The surface covered by this nanobody, on a 4Fe-4S binding protein from Chloroflexota, consisted of two short helical stretches, nearby loops and a little of one strand. It offered a patch of hydrophobic and aromatic side chains bordered by lysines and an arginine. A structure prediction model supplied every complex and every effect on binding described here, and nothing was measured.

Target sequence: MKFLAHKQEICDGCRKCEEVCSQLYFKTTDRNYSAIRINNNFNTYHAKKCTQCGECINMCTANAIYRDRNGVVRIDKKLCVGCMGCVGFCTELVMFYNDDQPTPFKCVACGACVKACPKHALEILVSQA

Starting nanobody sequence: QVQLVESGGGLVRPGGSLRLSCAASGSSSTFDLMGWYRQAPGKQRELVARIFSYGETDYADSVKGRFTISRDNAKNAVYLQMNSLKPEDTAVYYCNALLVTETLPEYWGQGTQVTVSS

The predicted pose of the binder on its target:
């Protein structure tokens, strides 16, 4: 199972990862379009991003959510009907949407933020499922 | 110095097909995103199709089912197979590539003309 991991002890909260994610996928610097979100809790920086747990797969009545061969949970945009039920279902609150987009979005462990992080606080890991 | 060079444009009758190619030079890194945009006279440039280095694709609604984007990561090349062409597909087609670094450099080709006319 491929997923994004965050080393909070190294992270300085610069939010470059949010900017890169939003620019790569949506051509905007608006951080509401980032699938990774950095939260500051008393100067400790936590990254919110999809854990690839897959619990949303079975709740999608359109059968649009599936796990690929690398264990990454994906949304088939051809099958998604835009009901946004998975956004409310996600217990980690890392399934996102914006009103101008027809489908929700989440981290797909692409590694772009890893390449861009100046502190090297991010990495792509693989676990046995 | 990265350069994107398009090829494969031309004149074709309605219902015909063309295959566009774009090759990159001057980059040792695989582009994270490559794609095709088009601009018809008097209109804004619009996304036609894009493909990520990990293979996910997005298409404009107007071309879904007719156009197929693909890429060769080893060559830093991107291709657009255009089937069932219509007069409204007439435009200059631009290759686009984005490399994820701290600066997120974005590159554009010079464009290739596609004309669909009887």
């Amino acid at each position: 199972m491929k997923f994004l991991a965050h080393k909070q002890e190294i992270c300085d909260g610069c939010r470059k990862c949010e900017e890169v994610c939003s620019q790569l996928y949506f051509k905007t610097t608006d951080r509401n379009y980032s699938a990774i979100r950095i939260n500051n809790n008393f100067n400790t920086y936590h990254a919110k991003k999809c854990t690839q747990c897959g619990e949303c797969i079975n709740m999608c009545t359109a059968n649009a959510i599936y796990r690929d061969r690398n264990g990454v949970v994906r949304i088939d945009k051809k099958l998604c009907v835009g009901c946004m039920g998975c956004v409310g279902f996600c217990t980690e609150l890392v399934m996102f949407y914006n009103d101008d987009q027809p489908t929700p979005f989440k981290c797909v462990a692409c590694g772009a933020c890893v390449k861009a992080c100046p502190k090297h606080a991010l990495e792509i890991l693989v676990s046995q499922a | 110095q990265v350069q994107l060079v398009e090829s494969g444009g031309g004149l074709v009758r309605p219902g015909g097909s063309l295959r566009l190619s774009c090759a990159a030079s001057g980059s040792s890194s695989t582009f994270d995103l490559m794609g095709w945009y088009r601009q018809a006279p008097g209109k804004q440039r619009e996304l036609v199709a894009r493909i990520f280095s990990y293979g996910e694709t997005d298409y404009a609604d107007s071309v879904k089912g007719r156009f197929t984007i693909s890429r060769d990561n080893a060559k830093n090349a991107v291709y657009l197979q255009m089937n069932s062409l219509k007069p409204e597909d007439t435009a200059v087609y631009y290759c686009n590539a984005l490399l994820v670094t701290e600066t997120l450099p974005e590159y554009w080709g010079q464009g290739t003309q596609v004309t669909v006319s009887s």

Numbering is sequential along each chain and follows no antibody scheme. In the starting model, the binder's Leu33 (CDR1), Phe52 (CDR2) and Val100 (CDR3) gathered around target Leu24, while binder Arg50 and Tyr54 hydrogen-bonded to the backbone and side chain of target Tyr25. Around them, the binder's Asp32, Glu56, Asp58 and Glu106 formed salt bridges with the target's Lys115, Arg74, Lys77 and Lys27, respectively. Substitutions were always in the binder, and each variant was compared with the reference, meaning the best design up to that point.

With p.Phe52Tyr in CDR2, predicted binding was much weaker. Phe52 had rested against target Leu24 and Tyr25, whereas the tyrosine variant could not be placed reliably on the target. The only chemical difference was a hydroxyl, which suggests that this greasy spot had no room for an extra polar atom, or no partner for it.

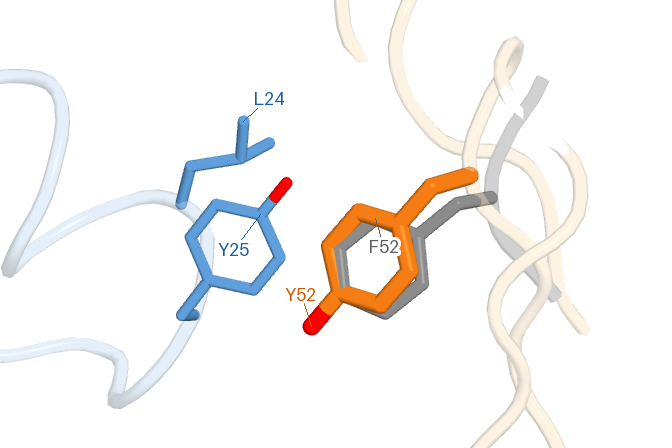
The p.Phe52Tyr substitution beside target Leu24 and Tyr25, with the old side chain in gray, the new one in orange and target residues in blue. Each close-up shows one of several predicted models, with close polar atoms joined by dashes; some don't hold up in repeat predictions, and the text doesn't count them.

The CDR1 substitution p.Leu33Trp came out far behind in the prediction. Leu33 had made a hydrophobic contact with target Leu24, and with tryptophan the model found no convincing arrangement of the two proteins. Tryptophan is hydrophobic too, so its large, rigid ring system was the likelier problem.

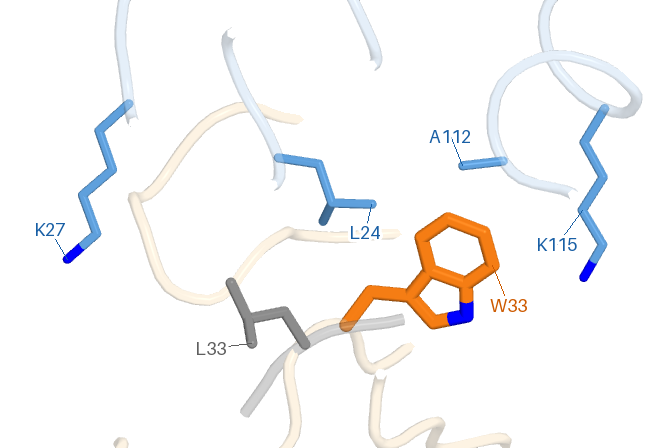
The p.Leu33Trp substitution with target Leu24, Lys27, Ala112 and Lys115.

At the base of CDR3, p.Asn96Trp was computed to be strongly unfavorable. Asn96 had only grazed target Lys27, and the variant yielded no trustworthy complex. A light contact did not necessarily mean spare room: the bulky ring may have crowded the interface or disturbed the loop above it.

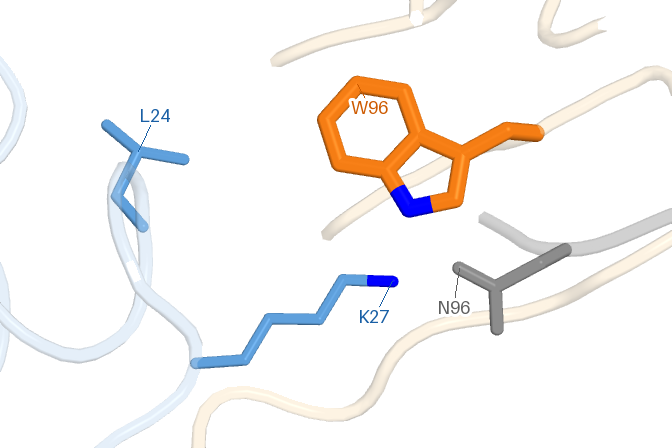
The p.Asn96Trp substitution near target Leu24 and Lys27.

The CDR2 variant p.Tyr54His came out ahead in the prediction and became the reference. Tyr54 had hydrogen-bonded to target Tyr25 and leaned on Arg74 and Cys110. Histidine kept the hydrogen bond and the Cys110 contact but no longer lay against Arg74. A smaller polar ring could apparently do the same job, although the contacts did not explain why it was preferred.

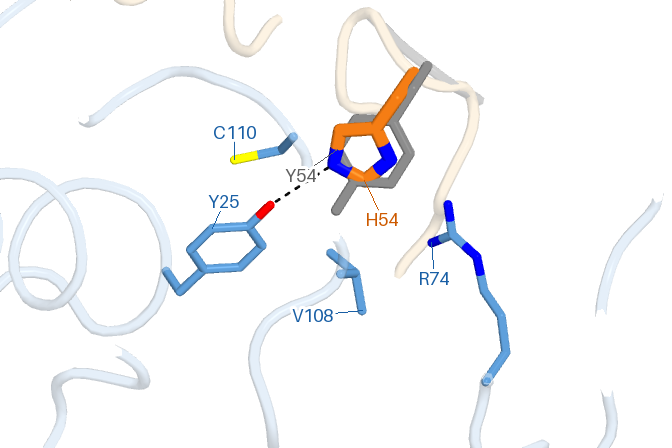
The p.Tyr54His substitution among target Tyr25, Arg74, Val108 and Cys110.

Predicted binding became far weaker with p.Leu98Lys in CDR3. Leu98 had brushed target Leu24 and Lys27, and the lysine variant had no dependable binding mode. A long, positively charged side chain was plausibly a poor neighbor for both a leucine and another lysine.

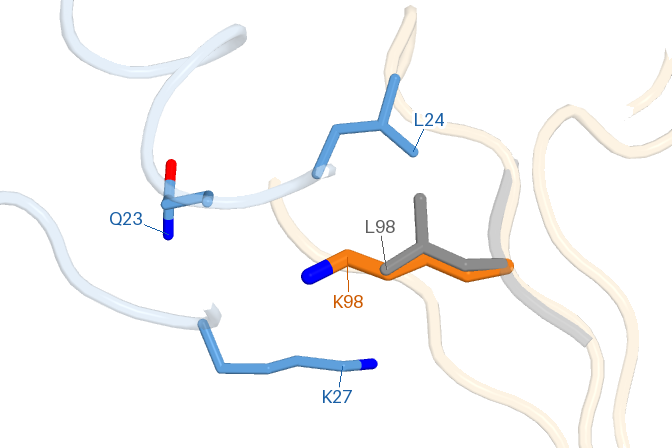
The p.Leu98Lys variant overlaid on the earlier design's pose, with target Gln23, Leu24 and Lys27.

A variant combining p.Arg50Asn, p.Phe52Tyr, p.Leu98Ala and p.Glu102Asp fell far behind in the prediction. In the reference, Arg50 bonded to the backbone of target Tyr25, Phe52 covered Leu24 and Tyr25, Leu98 lightly touched Leu24 and Lys27, and Glu102 had a backbone hydrogen bond with Lys16. The variant could not be docked with any certainty. Since p.Phe52Tyr had been very damaging alone, it may have sufficed here, and the other substitutions could not be judged individually.

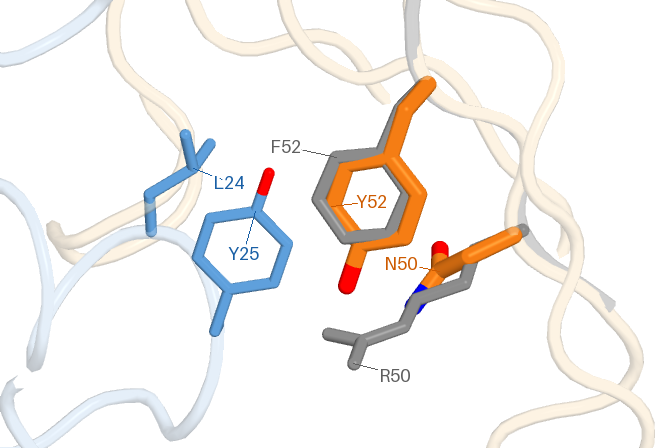
The p.Phe52Tyr and p.Arg50Asn substitutions overlaid on the earlier design's pose, with target Leu24 and Tyr25.

For p.Asn96Asp, the computed effect was highly unfavorable. Where asparagine had just reached target Lys27, aspartate formed a salt bridge with Lys115, and binder His54 lost its hydrogen bond to target Tyr25. The switch of partner suggests that the binder had shifted on the surface. A new salt bridge was therefore no guarantee of a better modelled interface, even on this basic target.

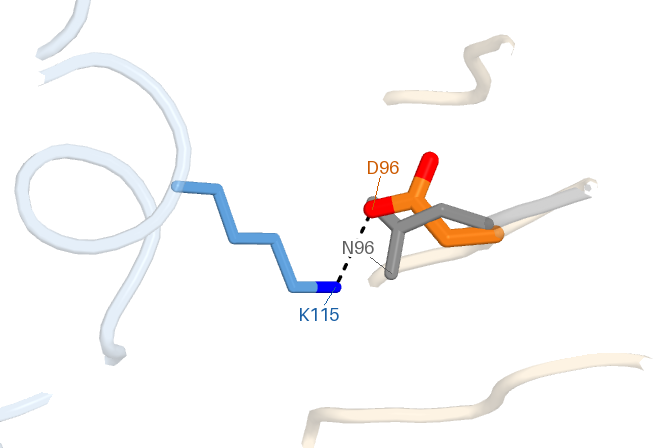
The p.Asn96Asp substitution and target Lys115, with the previous binder overlaid on the new pose.

Introducing p.His54Phe made predicted binding much weaker. Phenylalanine still lay against target Tyr25 and Cys110, but it could not make the hydrogen bond to Tyr25 that histidine and tyrosine had both provided. An aromatic ring alone seemed insufficient at this position.

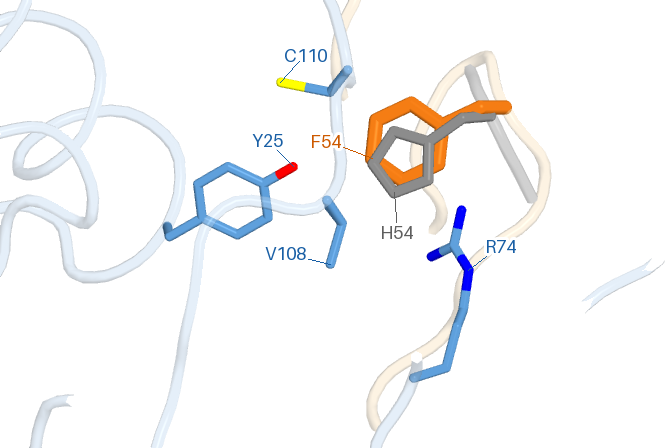
The p.His54Phe substitution with target Tyr25, Arg74, Val108 and Cys110.

Back in CDR1, p.Leu33Asp was computed to be very unfavorable. The leucine that had met target Leu24 gave way to a short carboxylate, and the model no longer settled on a complex. Burying a charge against a hydrocarbon side chain is costly, and the target's nearby lysines apparently did not compensate.

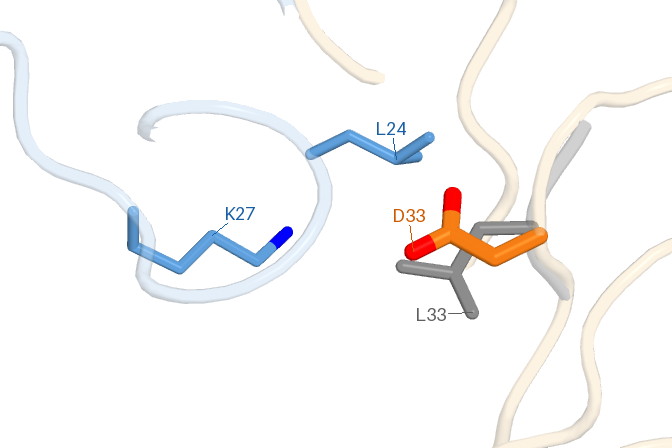
The p.Leu33Asp variant overlaid on the earlier design's pose, with target Leu24 and Lys27.

The more conservative p.Leu33Val also came out far behind in the prediction. Valine kept the contact with target Leu24, and binder Leu98 even moved closer to that residue, so the contacts offered little explanation. Taken with tryptophan and aspartate, the result implied that position 33 needed leucine's particular length and shape as well as its hydrophobicity.

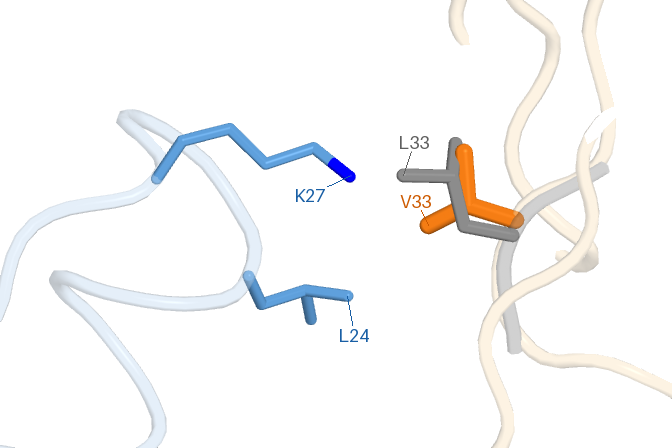
The p.Leu33Val substitution beside target Leu24 and Lys27.

Predicted binding was weaker with p.Asp58Ser in CDR2. Asp58 had paired with target Lys77, while serine made no consistent contact with the target. The neighboring salt bridge from binder Glu56 to target Arg74 disappeared as well, suggesting that these acidic residues held this edge of the interface together.

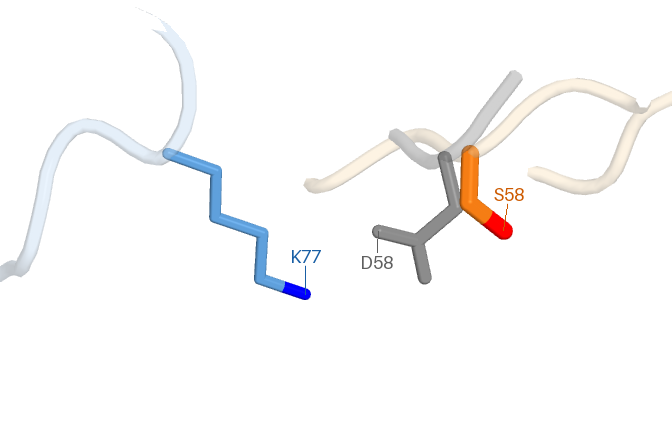
The p.Asp58Ser substitution and target Lys77.

At the same position, p.Asp58Trp came out a long way behind in the prediction. It too removed the charge that had paired with target Lys77, and this time no credible complex emerged. The larger penalty than with serine probably reflected added bulk on top of the missing salt bridge.

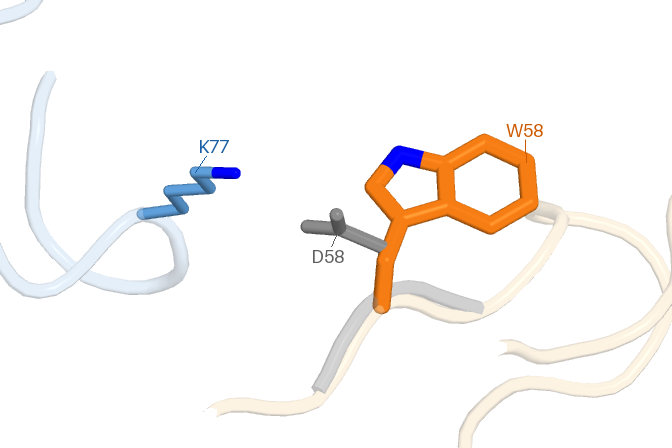
The p.Asp58Trp variant overlaid on the earlier design's pose, with target Lys77.

The CDR3 substitution p.Leu98Gln gave far weaker predicted binding. The leucine's light contacts with target Leu24 and Lys27 had no counterpart, because the variant's position on the target was left uncertain. Glutamine is neutral, so positive charge was unlikely to be the whole trouble with lysine. Long side chains with polar tips seemed to suit this site poorly.

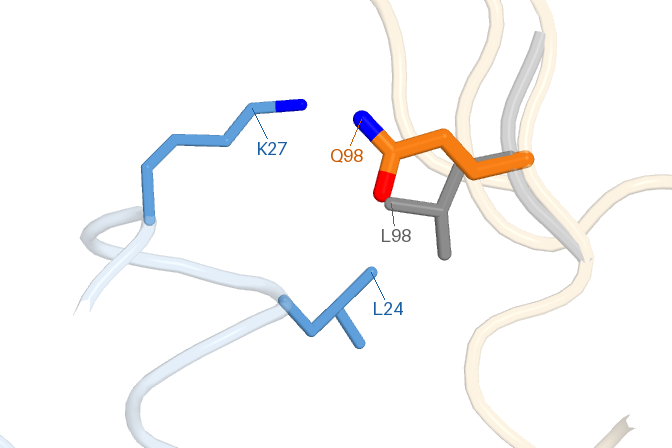
The p.Leu98Gln variant overlaid on the earlier design's pose, with target Leu24 and Lys27.

The substitution p.Leu98Thr was computed to be favorable and was carried forward, along with His54, as the new reference. Like leucine, threonine only skimmed target Leu24 and Lys27. The gains appeared elsewhere: binder His54 added a hydrogen bond to target Arg74, and binder Leu104 came to rest against target Leu24. Unlike lysine or glutamine, threonine is short and beta-branched, which may have let the loop and its neighbors seat more closely.

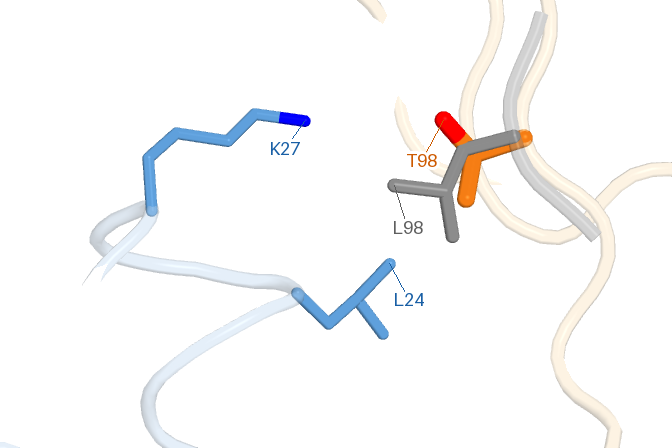
The p.Leu98Thr substitution near target Leu24 and Lys27.

Together, p.Ser53Asp, p.His54Tyr, p.Glu102Tyr and p.Pro105Thr gave stronger predicted binding, and this variant became the reference. In CDR2, the restored Tyr54 kept the hydrogen bond to target Tyr25 and lost histidine's bond to Arg74, instead lying against Arg74, Val108 and Cys110. In CDR3, position 102 exchanged a backbone hydrogen bond with target Lys16 for a ring contact with Pro118. Positions 53 and 105 had no steady target contact before or after.

The rest of CDR3 also adjusted. Thr98 closed in on target Leu24, and Val100 gained a contact with target Val20 and a backbone hydrogen bond with Lys115, while Leu104 let go of Val20. Broader hydrophobic contact may have helped, but no single substitution could be credited. In particular, the result did not show that tyrosine now outperformed histidine at position 54.

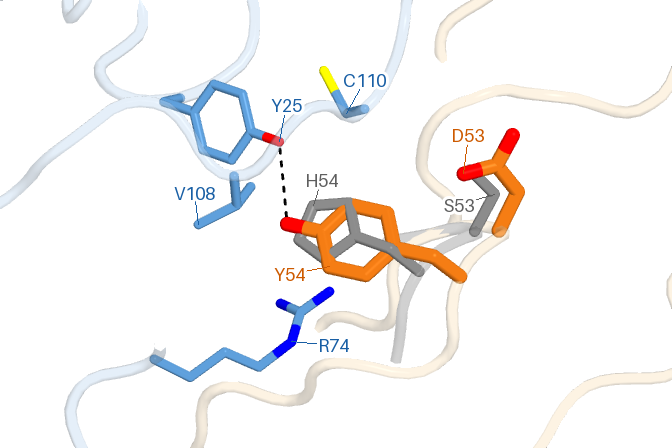
The p.His54Tyr and p.Ser53Asp substitutions with target Tyr25, Arg74, Val108 and Cys110.

The p.Tyr54Asn variant came out behind in the prediction. Asparagine made only glancing contact with target Tyr25, Arg74, Val108 and Cys110, and the hydrogen bond to Tyr25 was gone. Binder Val100 also stopped resting against target Lys115. Asparagine can form hydrogen bonds but was probably too short to do so here, which, together with the phenylalanine result, pointed to a need for both a ring and a polar group.

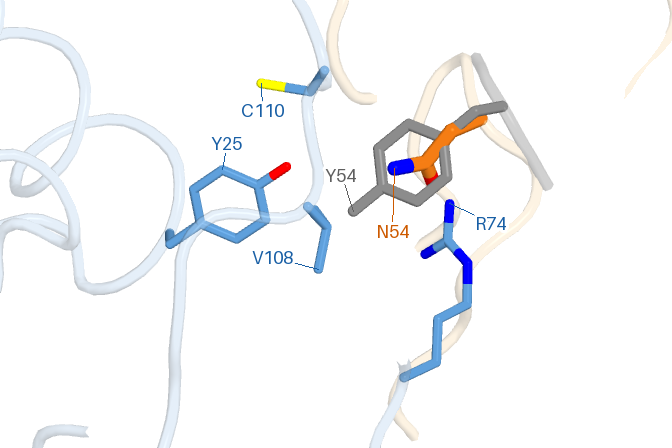
The p.Tyr54Asn substitution among target Tyr25, Arg74, Val108 and Cys110.

The best design overall carried p.Ser53Asp, p.Leu98Thr, p.Glu102Tyr and p.Pro105Thr, with position 54 back at its original tyrosine. It came out far ahead of the starting nanobody in the prediction, and its interface was modelled with confidence.

Final nanobody sequence: QVQLVESGGGLVRPGGSLRLSCAASGSSSTFDLMGWYRQAPGKQRELVARIFDYGETDYADSVKGRFTISRDNAKNAVYLQMNSLKPEDTAVYYCNATLVTYTLTEYWGQGTQVTVSS

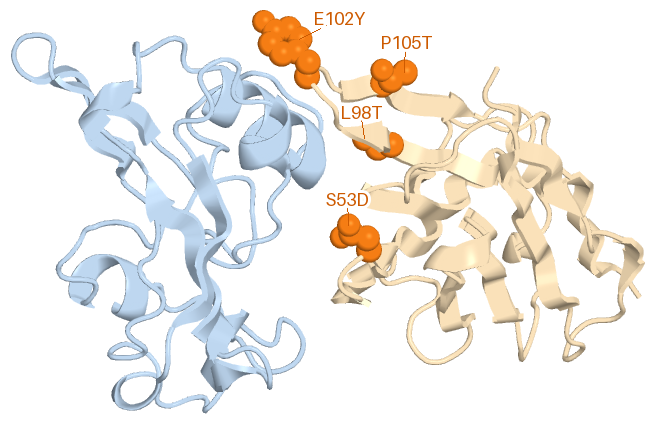
The whole final complex, with the target in pale blue, the binder in pale orange and side chains that differ from the start as orange spheres.

For this target, the predictions favored a closely fitted hydrophobic center over its Leu24 and Tyr25. On the binder, that meant leucine at 33, phenylalanine at 52, and compact threonine at 98. Position 54 did best with a ring able to hydrogen-bond to target Tyr25, either tyrosine or histidine. The binder's Val100, Tyr102 and Leu104 extended the contact toward target Val20, Ala112, Pro118 and Gln23, and its Arg50 held the Tyr25 backbone, though none was tested alone.

Around that center, the favored designs met the target's basic rim with acidic side chains: binder Asp32 with Lys115, Glu56 with Arg74 and Lys77, Asp58 with Lys77, and Glu106 with Lys27. Only Asp58 was tested directly, and both replacements weakened predicted binding. The predictions argued against tryptophan at 33, 58 or 96, a shorter side chain at 33, a hydroxyl at 52, and long polar side chains at 98. They also disfavored aspartate at 33 or 96, so negative charge appeared useful at the rim but costly near the hydrophobic center.